Mutations in a Nanobody Designed Against an Antibiotic Biosynthesis Monooxygenase

The target is an antibiotic biosynthesis monooxygenase from Actinomycetes.

Target sequence: MPYVHVAHTPGQSLADYRAVAAEAVGDDPPQGLLVSIAGDADGALHTVDVWDSQASADRFAAERLFPAFQKTGRGPGAEATYVVFETDQVSLDGGAR

Starting nanobody, numbered sequentially along the chain: QVQLQESGGGLVQAGGSLRLSCTTSGFNFDGVFLSWFRQAPGEEREFVGAIFGRGDSTDYADSVKGRFTISRDNAKNTFYLQMNSLKTEDTAVYYCAAWEVEKGDPANWYLYWGQGTQVTVSS

Modelled complex:
């Protein structure tokens, strides 16, 4: 079941996202990641990540993302909020071009 | 509710040693992951070192390897940064940073910072 992780992180930016991604991902894309969206809005970083399963998301978080947070000193602060859910309603039809 | 407090900073001569402490409260200490960072005036914050997991693994910036050691004392909910063979280039405000992972949602975590402690290394 596709697993959706939405984060809203005040005080972080797309520059922070890129620094963490360089450390966590580099040239080695994480297994099971279907969609990754990140952008700045209203003084906060917003991310939407869609995974083929929660297990894939949790494995990436534990093995790669969290160590990258530790090394960069960037990441969601105490005011971060999250929405997580599973769904089979994932469509990229408009992205066929 | 969650707090980090650094202490142990001060003035020290080059070649000397200093031990910083980061005392944590409001965390489950066994689940706390910690890094040390430093920032000199006019520079970006720089990674110093981290302790991973339950304290079995550490990593250090190349500039401090062999001179600095991170450790933890579970009884005191405290992490330490032992700094030996100090150089004037080590002068900075030192920060501890800790991450708490939301119970039941291992992809949701929260970064907390201490207020910093000044280390000044004179020649």
């Amino acid at each position: 079941m596709p697993y959706v992780h939405v984060a809203h992180t005040p005080g972080q930016s797309l520059a922070d996202y890129r620094a963490v991604a360089a450390e966590a991902v580099g040239d080695d894309p994480p297994q099971g990641l279907l969609v990754s969206i990140a952008g700045d809005a209203d003084g906060a970083l917003h991310t939407v990540d869609v995974w083929d399963s929660q297990a894939s998301a949790d494995r990436f978080a534990a093995e790669r993302l969290f160590p990258a947070f530790q090394k960069t000193g960037r990441g969601p602060g105490a005011e971060a909020t999250y929405v997580v859910f599973e769904t089979d309603q994932v469509s990229l039809d408009g992205g066929a071009r | 509710q969650v707090q980090l407090q650094e202490s142990g900073g001060g003035l020290v001569q080059a070649g000397g040693s200093l031990r910083l402490s980061c005392t944590t409260s409001g965390f489950n200490f066994d689940g706390v992951f910690l890094s040390w960072f430093r920032q000199a005036p006019g520079e970006e914050r720089e990674f110093v070192g981290a302790i991973f997991g339950r304290g079995d693994s550490t990593d250090y910036a190349d500039s401090v390897k062999g001179r600095f050691t991170i450790s933890r004392d579970n009884a005191k909910n405290t992490f330490y940064l032992q700094m030996n063979s100090l150089k004037t280039e080590d002068t900075a405000v030192y920060y501890c940073a800790a991450w708490e992972v939301e119970k039941g949602d291992p992809a949701n975590w929260y970064l907390y910072w201490g207020q910093g402690t000044q280390v000044t290394v004179s020649s």

All structures and binding effects described here are computed predictions that await experimental testing.

(1) With alanine 107 to tyrosine introduced in the binder's CDR3 loop, predicted affinity holds about steady. Ala107 hydrogen-bonds to target His5 through its backbone, whereas the tyrosine lies against target Tyr3, His5, Asp58 and Ala61 and hydrogen-bonds to Asp58. Binder Pro106 loses its own contact with Asp58, so gains and losses may cancel. The starting design remains the best so far.

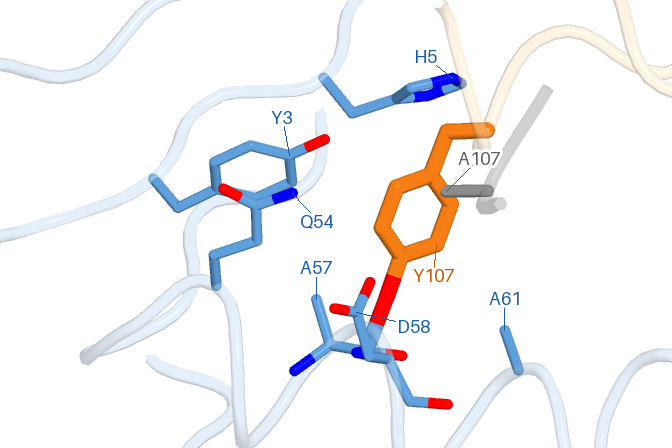
Alanine 107 to tyrosine, with the old side chain in gray, the new one in orange, and target residues including Tyr3, His5, Asp58 and Ala61 in blue. Only one of the repeated predictions is pictured each time, with dashes for its possible hydrogen bonds; only those that persist from model to model count as bonds in the text.

(2) Carrying isoleucine 51 to serine in CDR2, with tryptophan 99 to glutamine, proline 106 to arginine and leucine 111 to threonine in CDR3, the binder is predicted to interact far more weakly than the best design so far. Originally, Ile51 and Leu111 make backbone hydrogen bonds to target Gln70 and Pro76 respectively, and Trp99 covers target Phe66, Phe69, Gln70 and Gly73. Losing so much nonpolar surface may be costly, but the mutant cannot be placed reliably and no single mutation can be blamed.

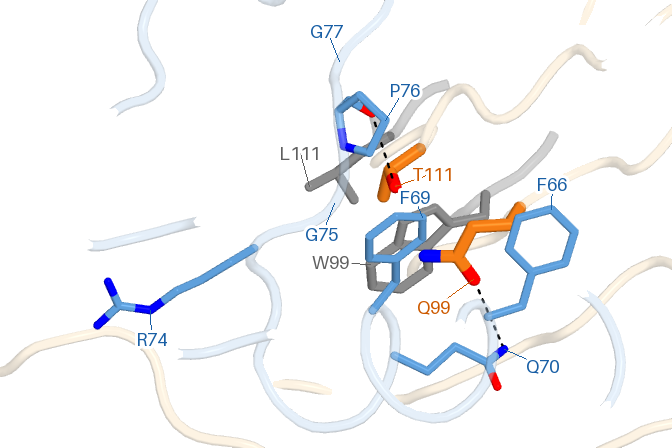
Leucine 111 to threonine and tryptophan 99 to glutamine, with target Phe66, Phe69, Gln70, Arg74 and Pro76.

(3) Next to the best design so far, the mutant combining serine 35 to glycine, aspartate 105 to asparagine, proline 106 to leucine and tyrosine 112 to isoleucine is predicted to bind far worse. Glycine lacks the hydroxyl with which Ser35, in CDR1, bonds to the backbone of target Gln70. In CDR3, Asp105 originally grazes target Val84, while Pro106 and Tyr112 rest on target Asp58 and Ala78. The new contacts are too uncertain to describe.

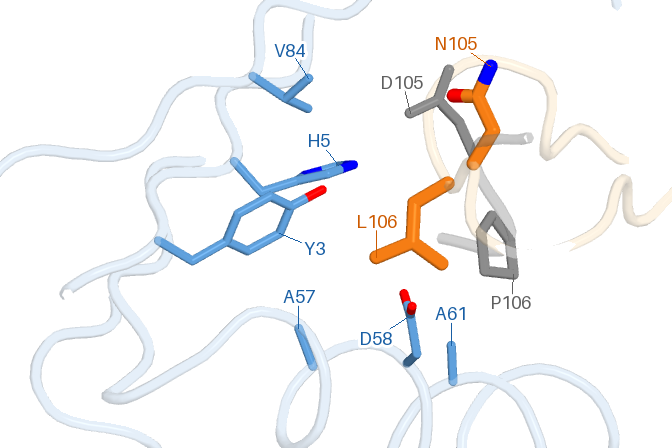
Proline 106 to leucine and aspartate 105 to asparagine, with target Tyr3, His5, Asp58 and Val84.

(4) The alanine 50 to arginine mutation in CDR2 is expected to hurt binding. Ala50 only brushes target Gln70, and the mutant yields no dependable bound structure. A long, charged side chain may be hard to accommodate in place of a methyl group.

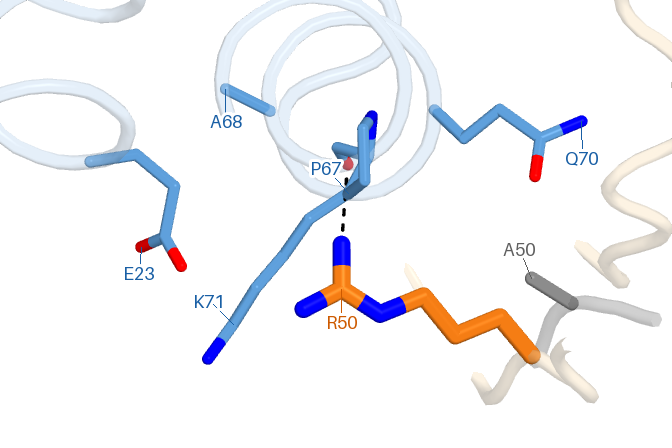
Alanine 50 to arginine, with target Glu23, Pro67, Gln70 and Lys71.

(5) If phenylalanine 33 to tryptophan, serine 35 to phenylalanine, alanine 50 to glycine and tyrosine 110 to phenylalanine are introduced together, the binder is predicted to bind far worse. Beforehand, Phe33 in CDR1 meets target Phe66, and Tyr110 in CDR3 meets target Ala78, Ala80 and Tyr82. A ring at binder position 35 removes a hydrogen-bonding group and could crowd target Gln70, although the mutant's placement is unresolved and the mutations cannot be separated.

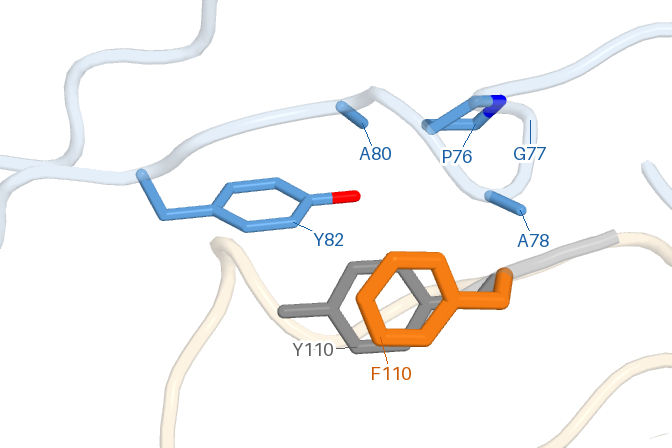
Tyrosine 110 to phenylalanine, laid onto the earlier design's pose, with target Ala78, Ala80 and Tyr82.

(6) The CDR3 mutant with tryptophan 99 to phenylalanine, aspartate 105 to threonine, alanine 107 to tyrosine and leucine 111 to threonine should, by prediction, bind far more avidly than the best design so far. Tyr107 now sits among target His5, Trp51, Phe60, Ala61 and Leu65 and hydrogen-bonds to target Asp49, surroundings suited to an aromatic ring with a polar tip. Thr111 gives up leucine's contact with target Arg74, keeps the backbone pairing with target Pro76, extends it to Ala78, and adds a side-chain hydrogen bond to the Pro76 backbone. Of the tryptophan's target contacts, Phe99 retains only Gln70, while Thr105 lightly touches target Tyr3 and Val84. Elsewhere, binder Gly104 gains a backbone hydrogen bond to target Gln54. Since Tyr107 alone is neutral, the gain belongs to the combination. All four mutations are carried forward.

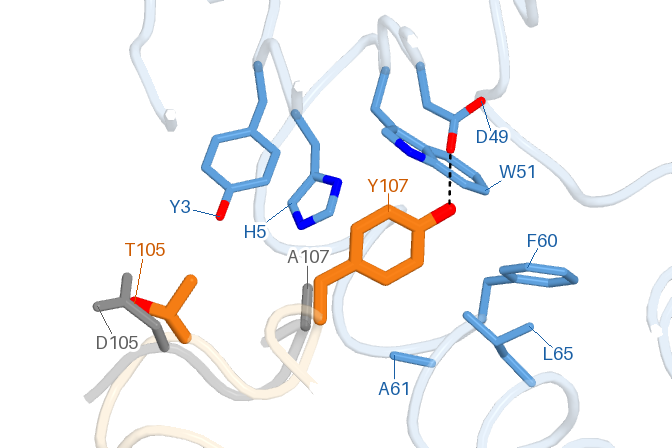
Alanine 107 to tyrosine and aspartate 105 to threonine, with target His5, Asp49, Trp51, Phe60 and Leu65.

(7) With asparagine 108 to glycine introduced into this new CDR3, predicted affinity falls sharply. Asn108 hydrogen-bonds to target His5 and lies against target Tyr82, whereas glycine scarcely reaches Tyr82. The binder's neighbouring Tyr107 also loses target Asp49, Trp51 and Leu65, suggesting that asparagine both engages the target and helps to position the loop.

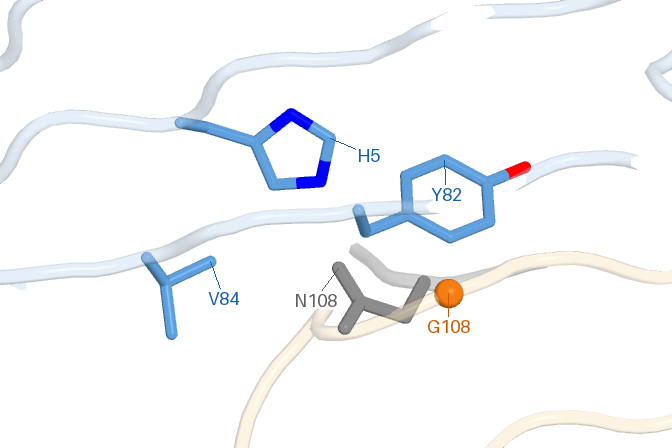
Asparagine 108 to glycine, with target His5, Tyr82 and Val84.

(8) Carrying phenylalanine 99 to leucine, tryptophan 109 to tyrosine, tyrosine 110 to glycine and threonine 111 to serine, the binder forms a far weaker modelled interaction than the best design so far. Leu99 and Tyr109 both contact target Phe66 and Phe69, and Ser111 preserves the bonds to target Pro76 but not Ala78. Gly110 abandons the tyrosine's packing against target Ala78, Ala80 and Tyr82. Removing that ring and loosening CDR3 is a plausible cause, though not an isolated one.

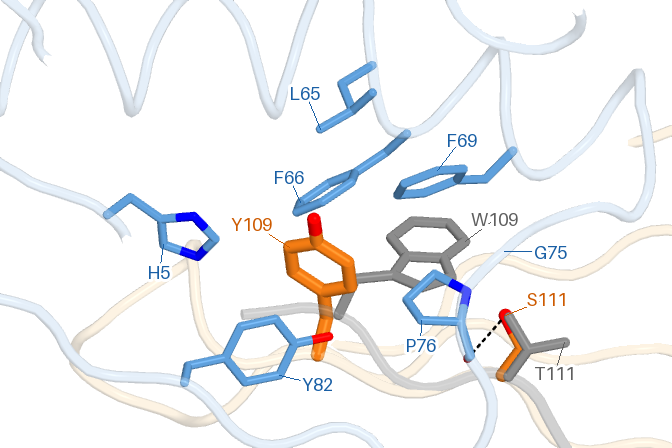
Tryptophan 109 to tyrosine and threonine 111 to serine, with target Phe66, Phe69, Pro76 and Tyr82.

(9) Compared with the best design so far, the mutant with phenylalanine 33 to asparagine, phenylalanine 99 to tryptophan, tyrosine 107 to serine and tryptophan 109 to leucine is predicted to bind much worse. Before mutation, Phe33 and Phe99 adjoin target Gln70, and Trp109 spans a target patch including Phe66, Phe69 and Pro76. Serine probably cannot fill the space Tyr107 occupies beside target Trp51, but without a trustworthy complex each mutation's share is unknown.

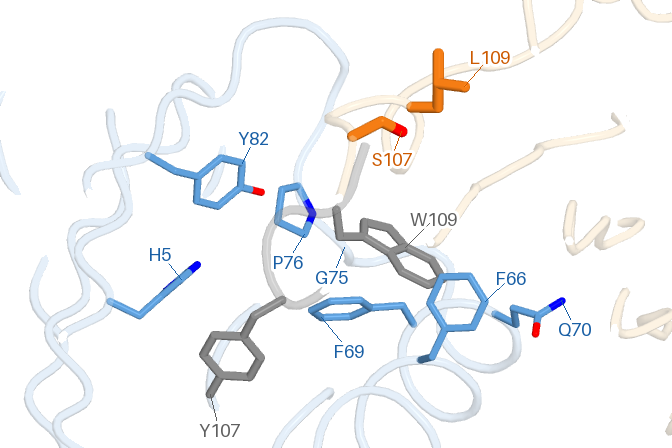
Tyrosine 107 to serine and tryptophan 109 to leucine, laid onto the earlier design's pose, with target His5, Phe66, Phe69 and Tyr82.

(10) The tyrosine 112 to phenylalanine mutation in CDR3 hurts predicted binding. Either ring rests on target Ala78, so the contacts do not explain why the hydroxyl matters.

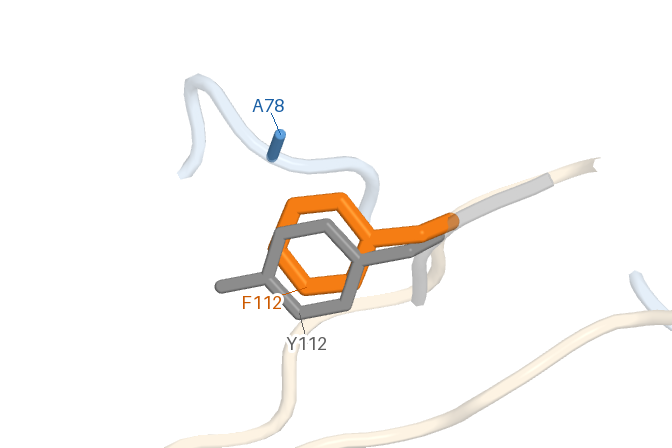
Tyrosine 112 to phenylalanine, with target Ala78.

(11) If the binder receives isoleucine 51 to valine, asparagine 108 to phenylalanine, tryptophan 109 to tyrosine and tyrosine 112 to asparagine, it is expected to bind far worse. No reliable arrangement emerges. Phenylalanine cannot reproduce the hydrogen bond from Asn108 to target His5, and Asn112 offers no ring to target Ala78. Both positions are sensitive to single mutations, so either may contribute.

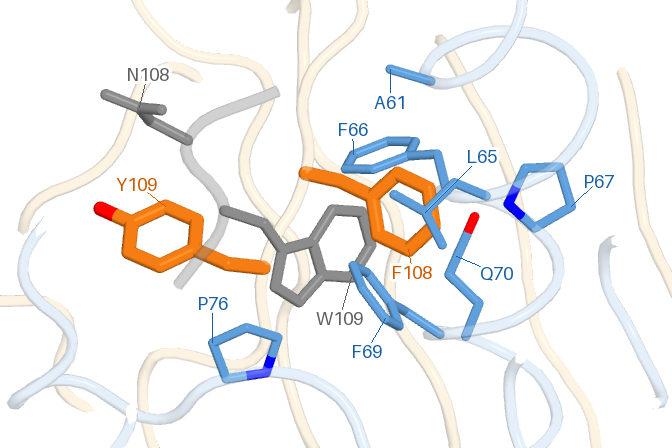
Tryptophan 109 to tyrosine and asparagine 108 to phenylalanine, laid onto the earlier design's pose, with target Leu65, Phe66, Phe69 and Pro76.

(12) The tyrosine 112 to methionine mutant is predicted to bind far less avidly than the best design so far. Tyrosine leans on target Ala78, but the flexible methionine finds no lasting partner. Binder Tyr107 also loses target Asp49 and Trp51, and binder Gly104 loses target Gln54, which suggests that the ring at 112 supports the wider shape of CDR3.

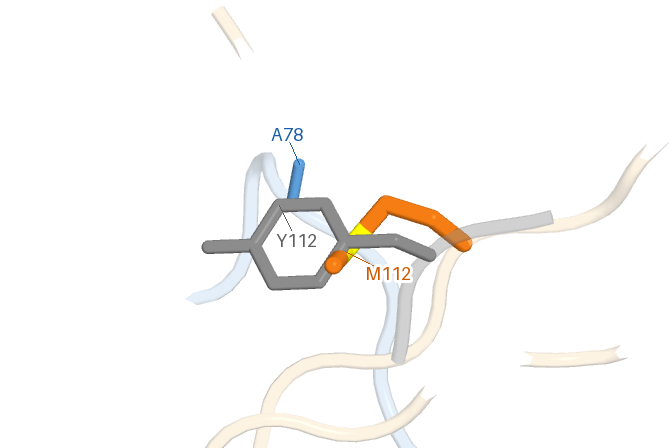
Tyrosine 112 to methionine, with target Ala78.

(13) With tyrosine 112 to leucine introduced, computed affinity drops steeply. The mutant cannot be positioned with confidence, leaving the fate of the contact with target Ala78 unknown. Together with the phenylalanine and methionine results, this implies that hydrophobicity alone is insufficient and that both ring and hydroxyl contribute.

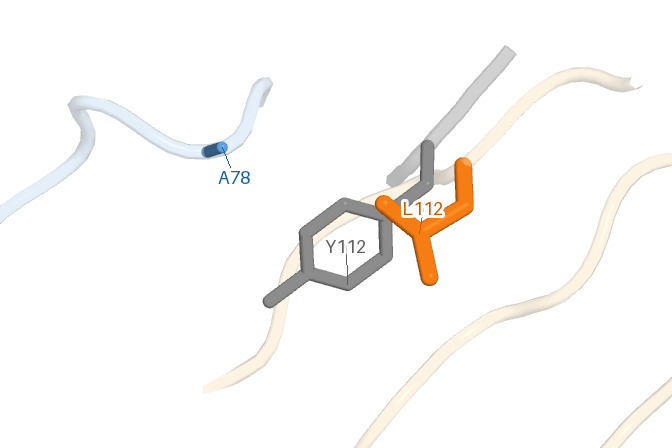
Tyrosine 112 to leucine, with target Ala78.

(14) Carrying isoleucine 51 to valine, phenylalanine 52 to alanine, phenylalanine 99 to aspartate and tyrosine 112 to valine, the binder has a much weaker predicted interaction than the best design so far. The mutations remove the CDR2 ring that covers target Pro67, Gln70 and Lys71, and the CDR3 rings on target Gln70 and Ala78. Aspartate may also bring a charge into largely nonpolar surroundings, although no dependable structure is available to apportion the loss.

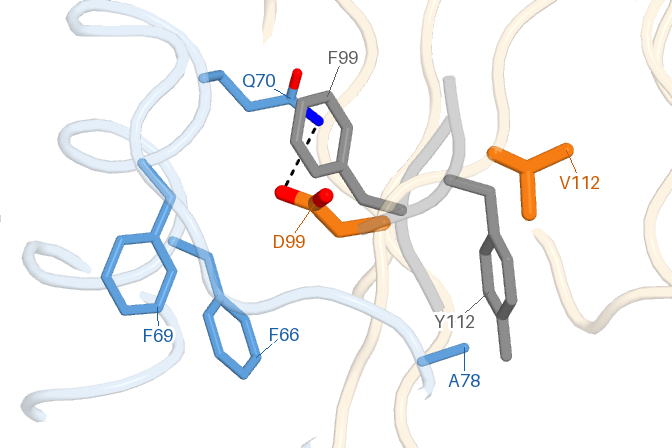
Phenylalanine 99 to aspartate and tyrosine 112 to valine, with target Phe66, Phe69, Gln70 and Ala78.

(15) Next to the best design so far, the asparagine 108 to tyrosine mutant is predicted to bind far worse. Tyrosine still touches target Tyr82 but lacks the hydrogen bond to target His5, and binder Tyr107 loses contact with target Trp51. Added bulk apparently cannot replace the polar interaction.

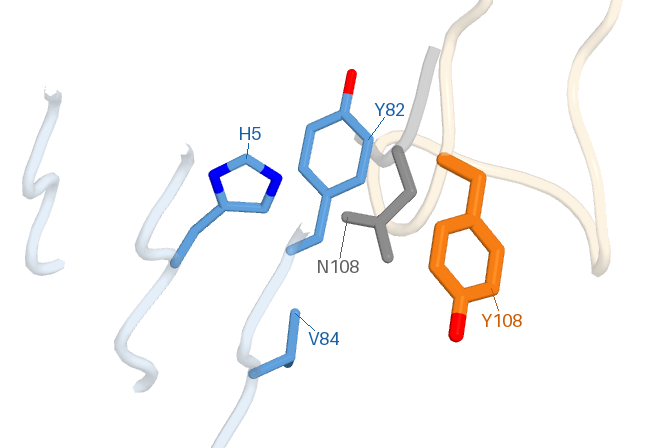
Asparagine 108 to tyrosine, with target His5, Tyr82 and Val84.

(16) The asparagine 108 to glutamine mutation severely hurts predicted binding. Glutamine offers the same amide one methylene farther out. It keeps contact with target Tyr82 but misses target His5, and binder Tyr107 loses its bond to target Asp49. Glycine, tyrosine and glutamine all forfeit the His5 bond, which points to a need for asparagine's exact reach.

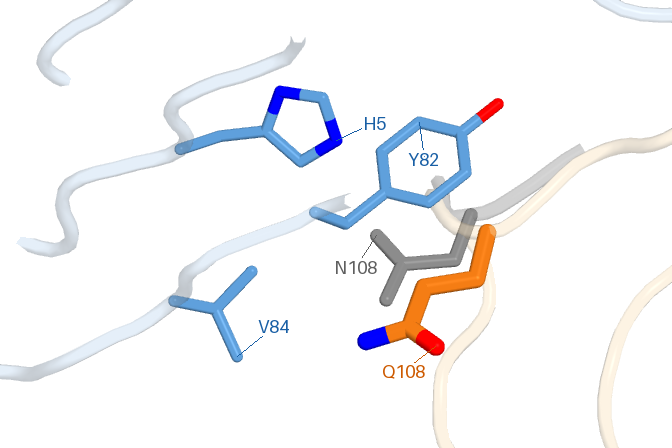
Asparagine 108 to glutamine, with target His5, Tyr82 and Val84.

(17) If the alanine 50 to serine mutation is made, the binder is expected to bind worse. Both residues merely graze target Gln70. Binder Gly104, in another loop, loses its bond to target Gln54, but the local contacts offer no explanation. Given the arginine result, this position may prefer a small nonpolar side chain.

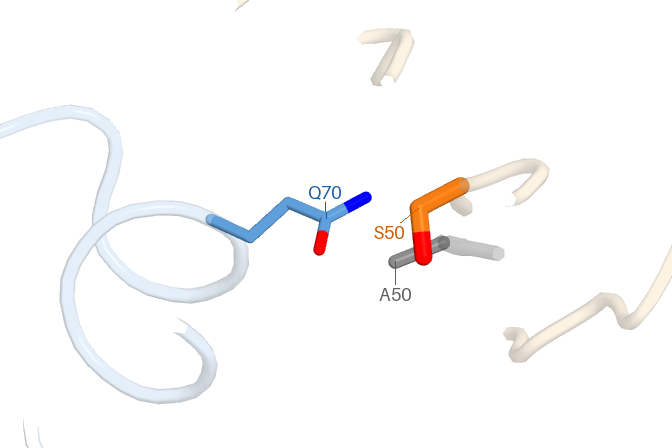
Alanine 50 to serine, with target Gln70.

(18) The tryptophan 109 to leucine mutant should, by prediction, bind more avidly than the best design so far. Leucine keeps the contacts with target Phe66 and Phe69 and the backbone hydrogen bond to target Tyr82, while releasing target Gln70, Gly75 and Pro76. Binder Phe33 and Phe47 now close against Gln70, and binder Tyr107 switches its hydrogen bond from target Asp49 to Trp51. A smaller hydrophobic residue may let its neighbours settle more favorably. The bond from binder Gly104 to target Gln54 disappears, so it and the Asp49 bond both seem dispensable. The mutation is kept.

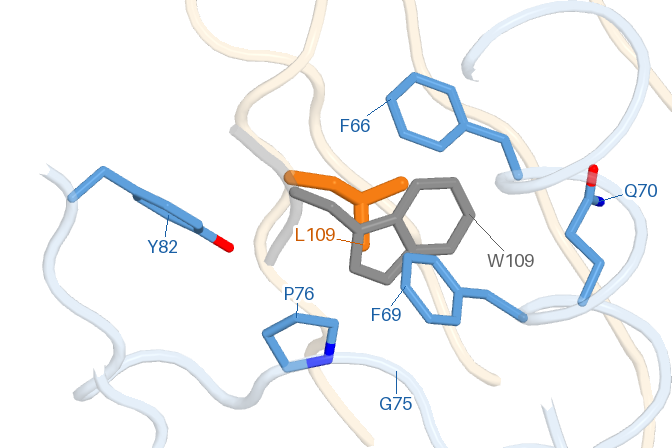
Tryptophan 109 to leucine, with target Phe66, Phe69, Gln70, Pro76 and Tyr82.

The best design overall combines tryptophan 99 to phenylalanine, aspartate 105 to threonine, alanine 107 to tyrosine, tryptophan 109 to leucine and leucine 111 to threonine. Its interface is confidently modelled, and its predicted binding is far better than that of the starting nanobody.

Final sequence: QVQLQESGGGLVQAGGSLRLSCTTSGFNFDGVFLSWFRQAPGEEREFVGAIFGRGDSTDYADSVKGRFTISRDNAKNTFYLQMNSLKTEDTAVYYCAAFEVEKGTPYNLYTYWGQGTQVTVSS

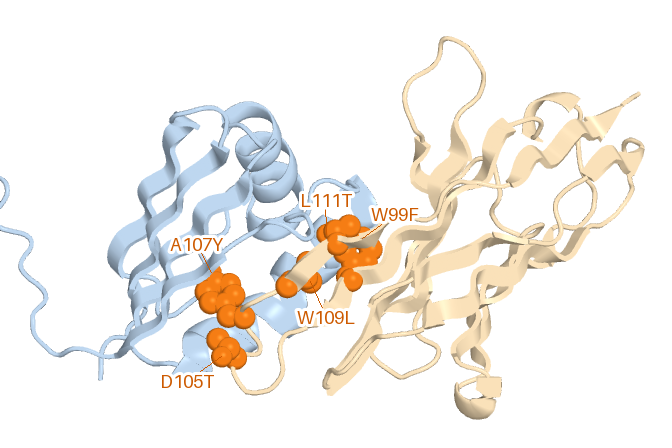
The whole final complex, with the target in pale blue, the binder in pale orange and the side chains that differ from the start as orange spheres.

Against this target, the predictions favor a CDR3 that combines hydrophobic packing with precisely placed hydrogen bonds. Single mutations give the clearest evidence: asparagine at 108 to reach target His5, leucine rather than tryptophan at 109 against target Phe66 and Phe69, and tyrosine at 112 over target Ala78. Binder Phe99, Thr105, Tyr107 and Thr111 are favored as a group, with Tyr107 lodged among target His5, Trp51 and Leu65, and Thr111 bonded to the backbone of target Pro76. Binder Tyr110 supplies a ring against target Ala78, Ala80 and Tyr82, although it is never varied alone.

The rest of the modelled interface surrounds the target helix bearing Gln70 and Lys71. Binder Phe33, Phe37, Phe47 and Phe52 provide aromatic packing, binder Ser35 and the backbones of Leu34 and Ile51 hydrogen-bond to Gln70, and binder Asp59 forms a salt bridge with Lys71. The predictions favor preserving these contacts and keeping alanine at binder position 50. They disfavor polar or charged replacements there, a shorter or longer side chain at 108, loss of the ring or hydroxyl at 112, and removal of several interface rings at once.